Variants of a minibinder against a Campylobacter DUF177 domain protein

Target, the DUF177 domain protein: MKIRFDRLSAIPINFESSIDEVKFSGNIKKFSLNLAKCDGYLTGKLDHICDSCGADIVLNLNEELNLYLSDGIYKDKDDELSNTIEFYNGQIDTDEILISELEAYKSDYFYCDKCKILKGE

Starting binder: NKIIEKKNPKARKKKGKIILNIKLELKNGKEIPVIIPFDKKKMSKKEQLIFLKFMKLREKKEIKRKLQ

All structures and binding outcomes here are computed, not measured, and reflect how a predictive model rates each variant's interface.

What happens when binder Pro33, which has no steady target contact, changes to Leu, and Pro37, which rests on target Ser107, to Val?

Prediction: The variant underperforms the start in silico, so the start remains the running best. Leu33 reaches target Glu96 and Val37 touches Ala104 and Ser107, but binder Lys10 trades its hydrogen bond to Glu86 and salt bridge to Glu96 for other contacts, which may offset the added packing.

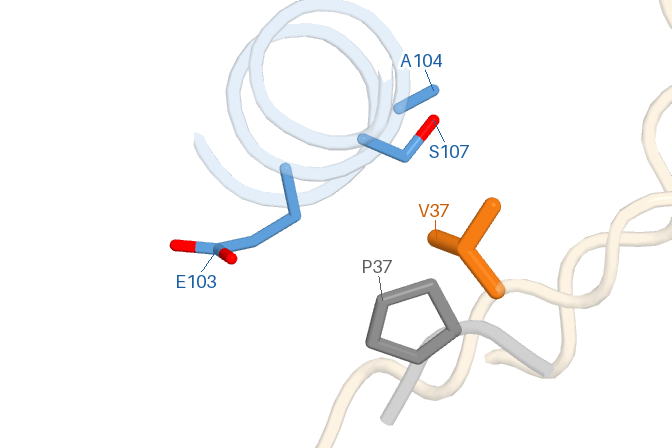
Pro37 to Val beside target Glu103, Ala104 and Ser107, with the old side chain gray, the new one orange and target residues blue. The close-ups each come from a single predicted structure, whose polar contacts are dashed; a bond that most other predictions lack is treated as absent in the text.

Binder Lys10 contacts target Glu86, Tyr88 and Glu96, while binder Leu67 has no steady partner. What about Lys10 to Leu with Leu67 to Lys?

Prediction: It greatly underperforms the running best in silico. Leu10 touches only target Ile85, and Lys67 stays free. Leucine's side chain cannot form lysine's polar bonds, and binder Ala11 and Arg12 each lose a hydrogen bond too, suggesting a loosened strand.

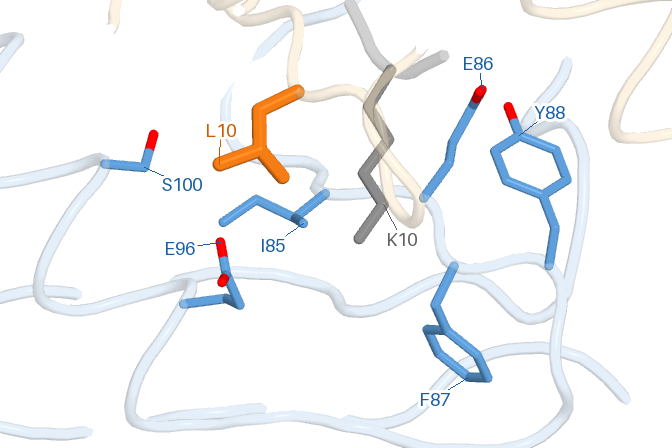
Lys10 to Leu among target Ile85, Glu86, Tyr88 and Glu96.

Binder Arg12 hydrogen-bonds to target Asn83 and Ser100, touches Ile85 and forms a salt bridge with Glu101; binder Arg65 lies against Tyr88. How does Arg12 to Ala with Arg65 to Asn fare?

Prediction: In silico, the pair underperforms by a wide margin, and no reliable pose emerges. Alanine cannot supply arginine's polar network, a plausible cause, though Asn65 may contribute.

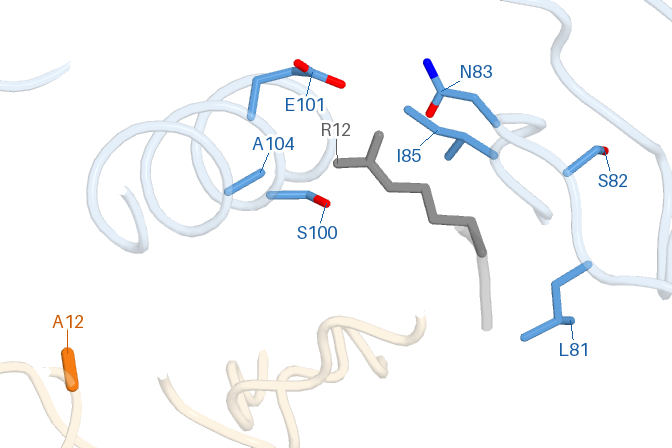
Arg12 to Ala, overlaid on the earlier pose, near target Asn83, Ser100 and Glu101.

Binder Lys13 touches target Leu81 and Ser82 and pairs with the backbone of Ser82 and Asn83; binder Lys61 has no lasting contact. What follows from Lys13 to Glu and Lys61 to Tyr?

Prediction: The variant roughly matches the running best in silico and is not kept. Glu13 retains the backbone bonds, perhaps why the charge reversal is tolerated. Tyr61 meets target Ile73 and hydrogen-bonds to Tyr88, while binder Lys10 loses its contact with that tyrosine.

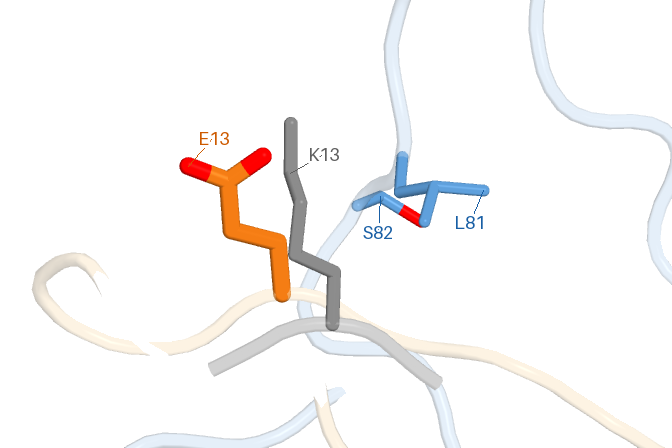
Lys13 to Glu beside target Leu81 and Ser82.

What if binder Ile19, against target Ala104, changes to Leu, and binder Glu62, against target Ile73, to Asp?

Prediction: This underperforms heavily in silico. The binder cannot be placed with confidence, so contacts do not explain why such conservative changes cost so much.

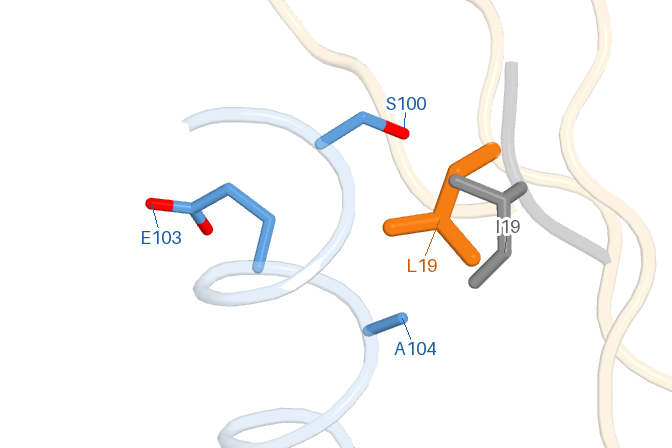
Ile19 to Leu near target Ser100, Glu103 and Ala104.

Binder Arg58 touches target Ile73 and forms a salt bridge with Glu86. How does Arg58 to Tyr do alongside Ile19 to His, at the contact with target Ala104?

Prediction: It underperforms sharply in silico, with an uncertain pose. Losing the salt bridge or putting a polar ring against alanine could each be responsible.

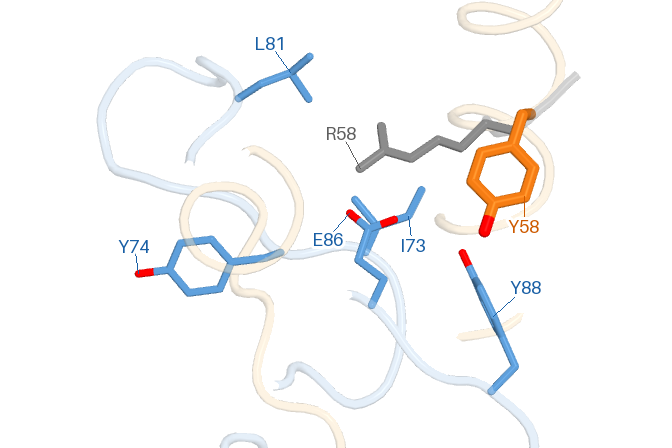
Arg58 to Tyr, overlaid on the earlier pose, near target Ile73, Glu86 and Tyr88.

Binder Lys23 grazes target Glu96, and binder Arg65 leans on Tyr88. What comes of Lys23 to Tyr and Arg65 to His?

Prediction: The result is about level in silico, and the running best stands. In a shifted pose, Tyr23 hydrogen-bonds to target Glu103, His65 meets Ile73, and binder Lys10 moves its salt bridge from Glu96 to Asp76. Gains and losses may cancel.

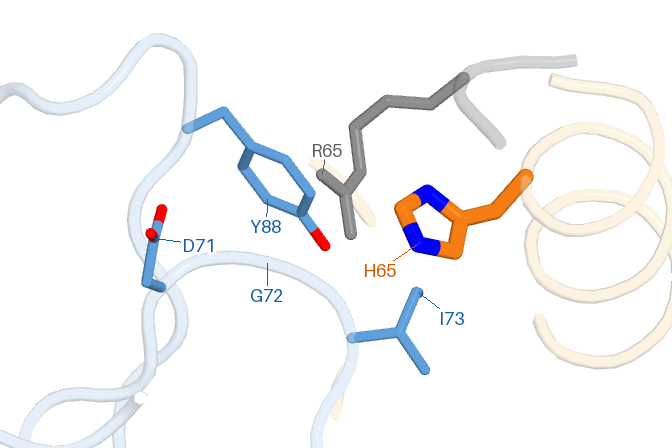
Arg65 to His near target Asp71, Ile73 and Tyr88.

Suppose binder Asn21, which brushes target Glu96 and Ser100, changes to Asp, and binder Arg65, on target Tyr88, to Glu?

Prediction: The variant strongly underperforms in silico and has no dependable pose. This acidic target surface may repel the two added negative charges.

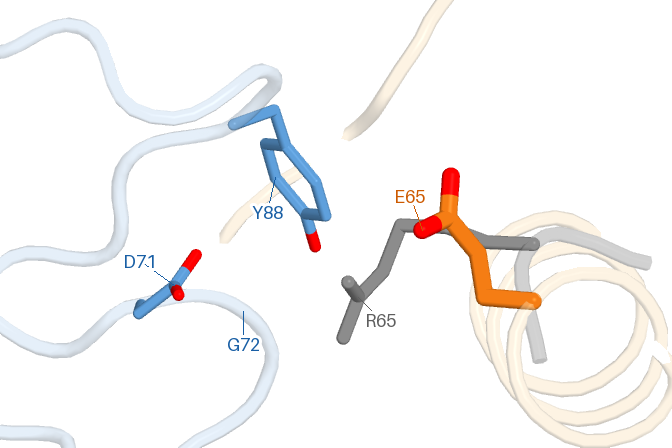
Arg65 to Glu, overlaid on the earlier pose, near target Asp71 and Tyr88.

What if binder Lys10, bonded to target Glu86 and Glu96, changes to Leu, while binder Ile19, on target Ala104, changes to Val?

Prediction: In silico it underperforms severely, leaving the pose unresolved. Leucine removes a charge and valine shortens a packing side chain; either might matter.

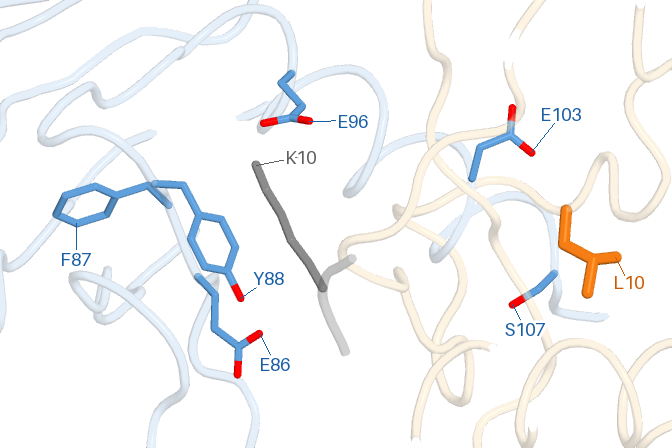
Lys10 to Leu, overlaid on the earlier pose, near target Glu86, Tyr88 and Glu96.

Binder Lys10 and Arg58 form salt bridges with target Glu96 and Glu86, respectively. What about Lys10 to Met with Arg58 to Phe?

Prediction: The combination greatly underperforms in silico, without a trustworthy pose. Hydrophobic replacements probably suit these acidic partners poorly.

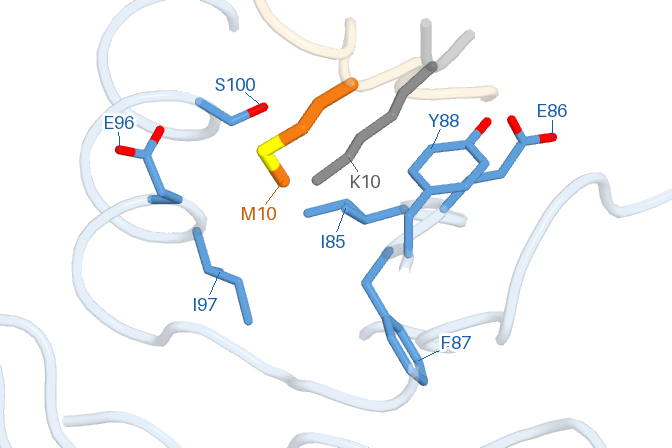
Lys10 to Met among target Glu86, Tyr88 and Glu96.

How does the binder respond to Lys10 to Arg, where it meets target Glu86, Tyr88 and Glu96, plus Glu62 to Asp, where it meets Ile73?

Prediction: It underperforms by a large margin in silico, and its placement is uncertain. Both charges are preserved, so side-chain length or shape likely matters at one or both positions.

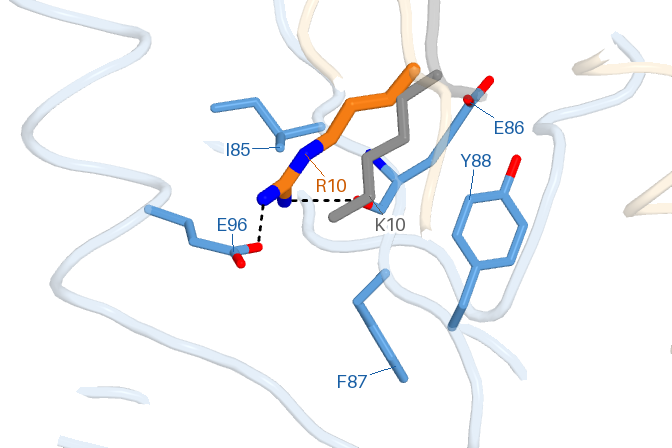
Lys10 to Arg among target Glu86, Tyr88 and Glu96.

Binder Asn8 touches target Tyr88, and binder Arg12 bonds to Asn83, Ser100 and Glu101. What do Asn8 to Leu and Arg12 to His bring?

Prediction: The variant underperforms in silico. Leu8 still touches target Tyr88, and His12 keeps hydrogen bonds to Asn83 and Ser100. The salt bridge to Glu101 is gone, however, a possible cost of the shorter, mostly neutral histidine.

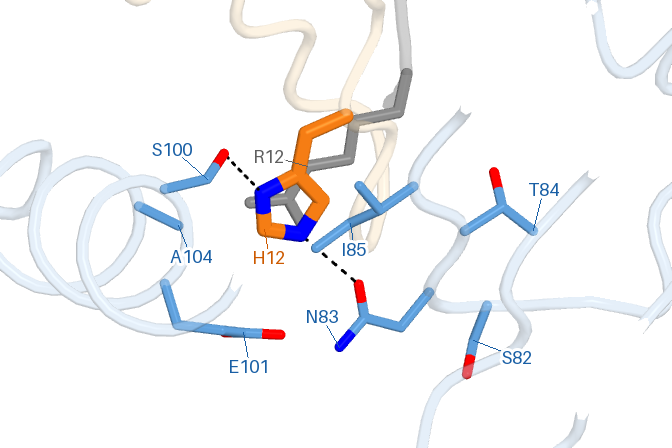
Arg12 to His near target Asn83, Ser100 and Glu101.

Binder Ile35 sits against Ile99, Ser100 and Glu103 on the target's helix. What if it changes to Met, and binder Arg12, the partner of target Glu101, to Tyr?

Prediction: These changes underperform steeply in silico and yield no reliable pose. Tyrosine lacks arginine's charge, and flexible methionine may fit less snugly.

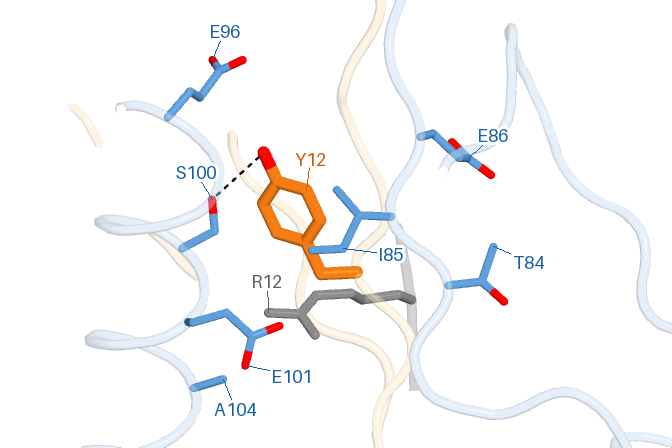
Arg12 to Tyr near target Ile85, Ser100 and Glu101.

What happens when binder Lys13, along target Leu81 to Asn83, changes to Arg, and binder Glu59, which skims target Ile73, to Asp?

Prediction: In silico, the variant greatly underperforms the start, which is still the running best. With the pose in doubt, contacts offer no explanation.

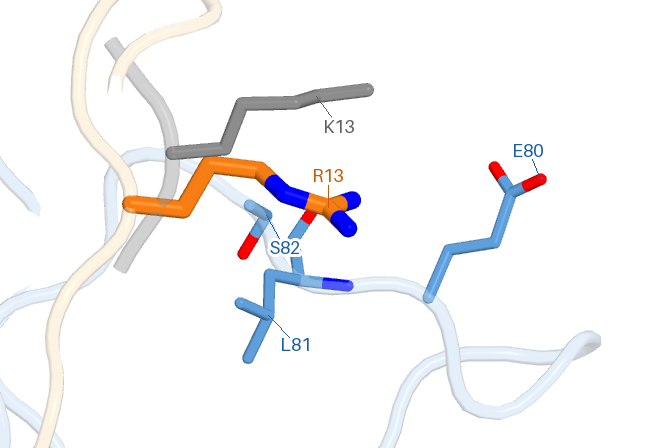
Lys13 to Arg, overlaid on the earlier pose, beside target Glu80, Leu81 and Ser82.

Binder Pro37 rests on target Ser107, and binder Lys61 lacks a steady partner. How does Pro37 to Val with Lys61 to Tyr fare?

Prediction: It outperforms the start in silico and becomes the running best, carrying both changes forward. Val37 touches target Glu103 and Ser107, Tyr61 lies against Tyr88, and binder Phe51 and Met55 now reach Leu81. Broader packing probably helps, though neither change can be credited alone.

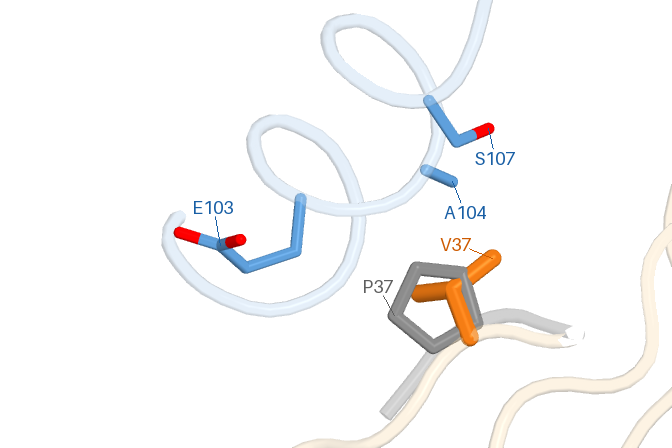
Pro37 to Val beside target Glu103, Ala104 and Ser107.

Binder Arg58 and Glu62 both touch target Ile73, and Arg58 also pairs with target Glu86. What about Arg58 to Trp with Glu62 to Asp?

Prediction: This heavily underperforms the new running best in silico and is set aside. The pose shifts, neither new residue holds a target contact, and binder residues 8 to 10 lose Tyr88. The original pair may help position the binder.

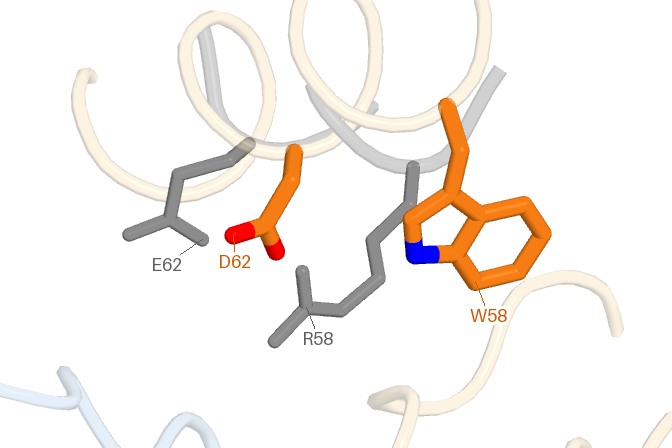
Arg58 to Trp and Glu62 to Asp, with the old binder overlaid on the new pose and no target residue near enough to draw.

Binder Lys23 only grazes target Glu96, and binder Pro33 has no consistent contact. What follows from Lys23 to Ile and Pro33 to Leu?

Prediction: The variant outperforms the running best in silico, and both changes are kept. Leu33 settles against target Glu96 and Ile99, while Ile23 has no steady target partner. Binder Lys10 hydrogen-bonds to the Glu86 backbone, and binder Arg65 gains a salt bridge to Asp71. Leucine's packing may help, but Leu33 with Val37 underperforms in the first variant, so any benefit seems to depend on Ile23, Tyr61 or both.

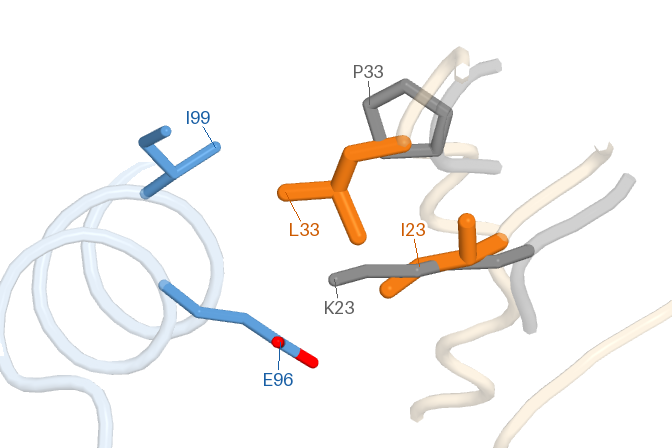
Pro33 to Leu and Lys23 to Ile, with target Glu96 and Ile99.

The overall best combines Lys23 to Ile, Pro33 to Leu, Pro37 to Val and Lys61 to Tyr. It far outperforms the start in silico, with a confidently predicted interface.

Final binder: NKIIEKKNPKARKKKGKIILNIILELKNGKEILVIIVFDKKKMSKKEQLIFLKFMKLREKYEIKRKLQ

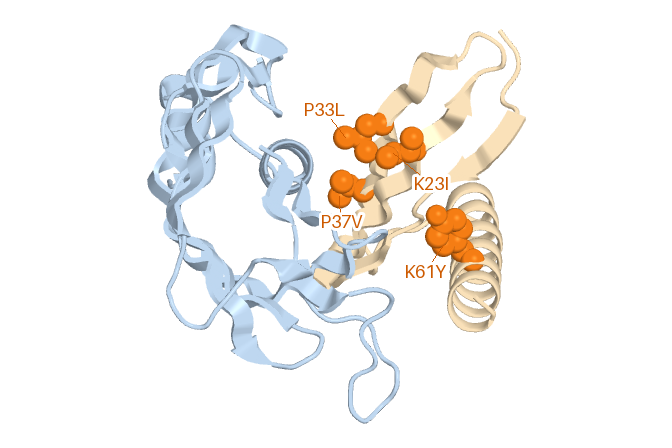
The final complex, with the target pale blue, the binder pale orange and the changed side chains as orange spheres.

Against this target, the predictions favor positive side chains facing its acidic residues: binder Lys10 at Glu96, Arg12 and Lys14 at Glu101, Lys17 at Asp108, Arg58 at Glu86 and Arg65 at Asp71. Binder position 13 bonds through its backbone and accepts Glu in one pairing. They also favor aliphatic residues at binder positions 19, 33, 35 and 37 along the target's helix, together with Tyr61 against target Tyr88 and hydrophobic Phe51 and Met55 against target Leu81.

The predictions argue against replacing binder Lys10, Arg12, Ile19 or Arg58, shortening Glu62 to Asp, or making positions 21 and 65 both acidic. Even like-for-like changes can be costly. Because every variant carries two changes, these preferences describe combinations more securely than single residues.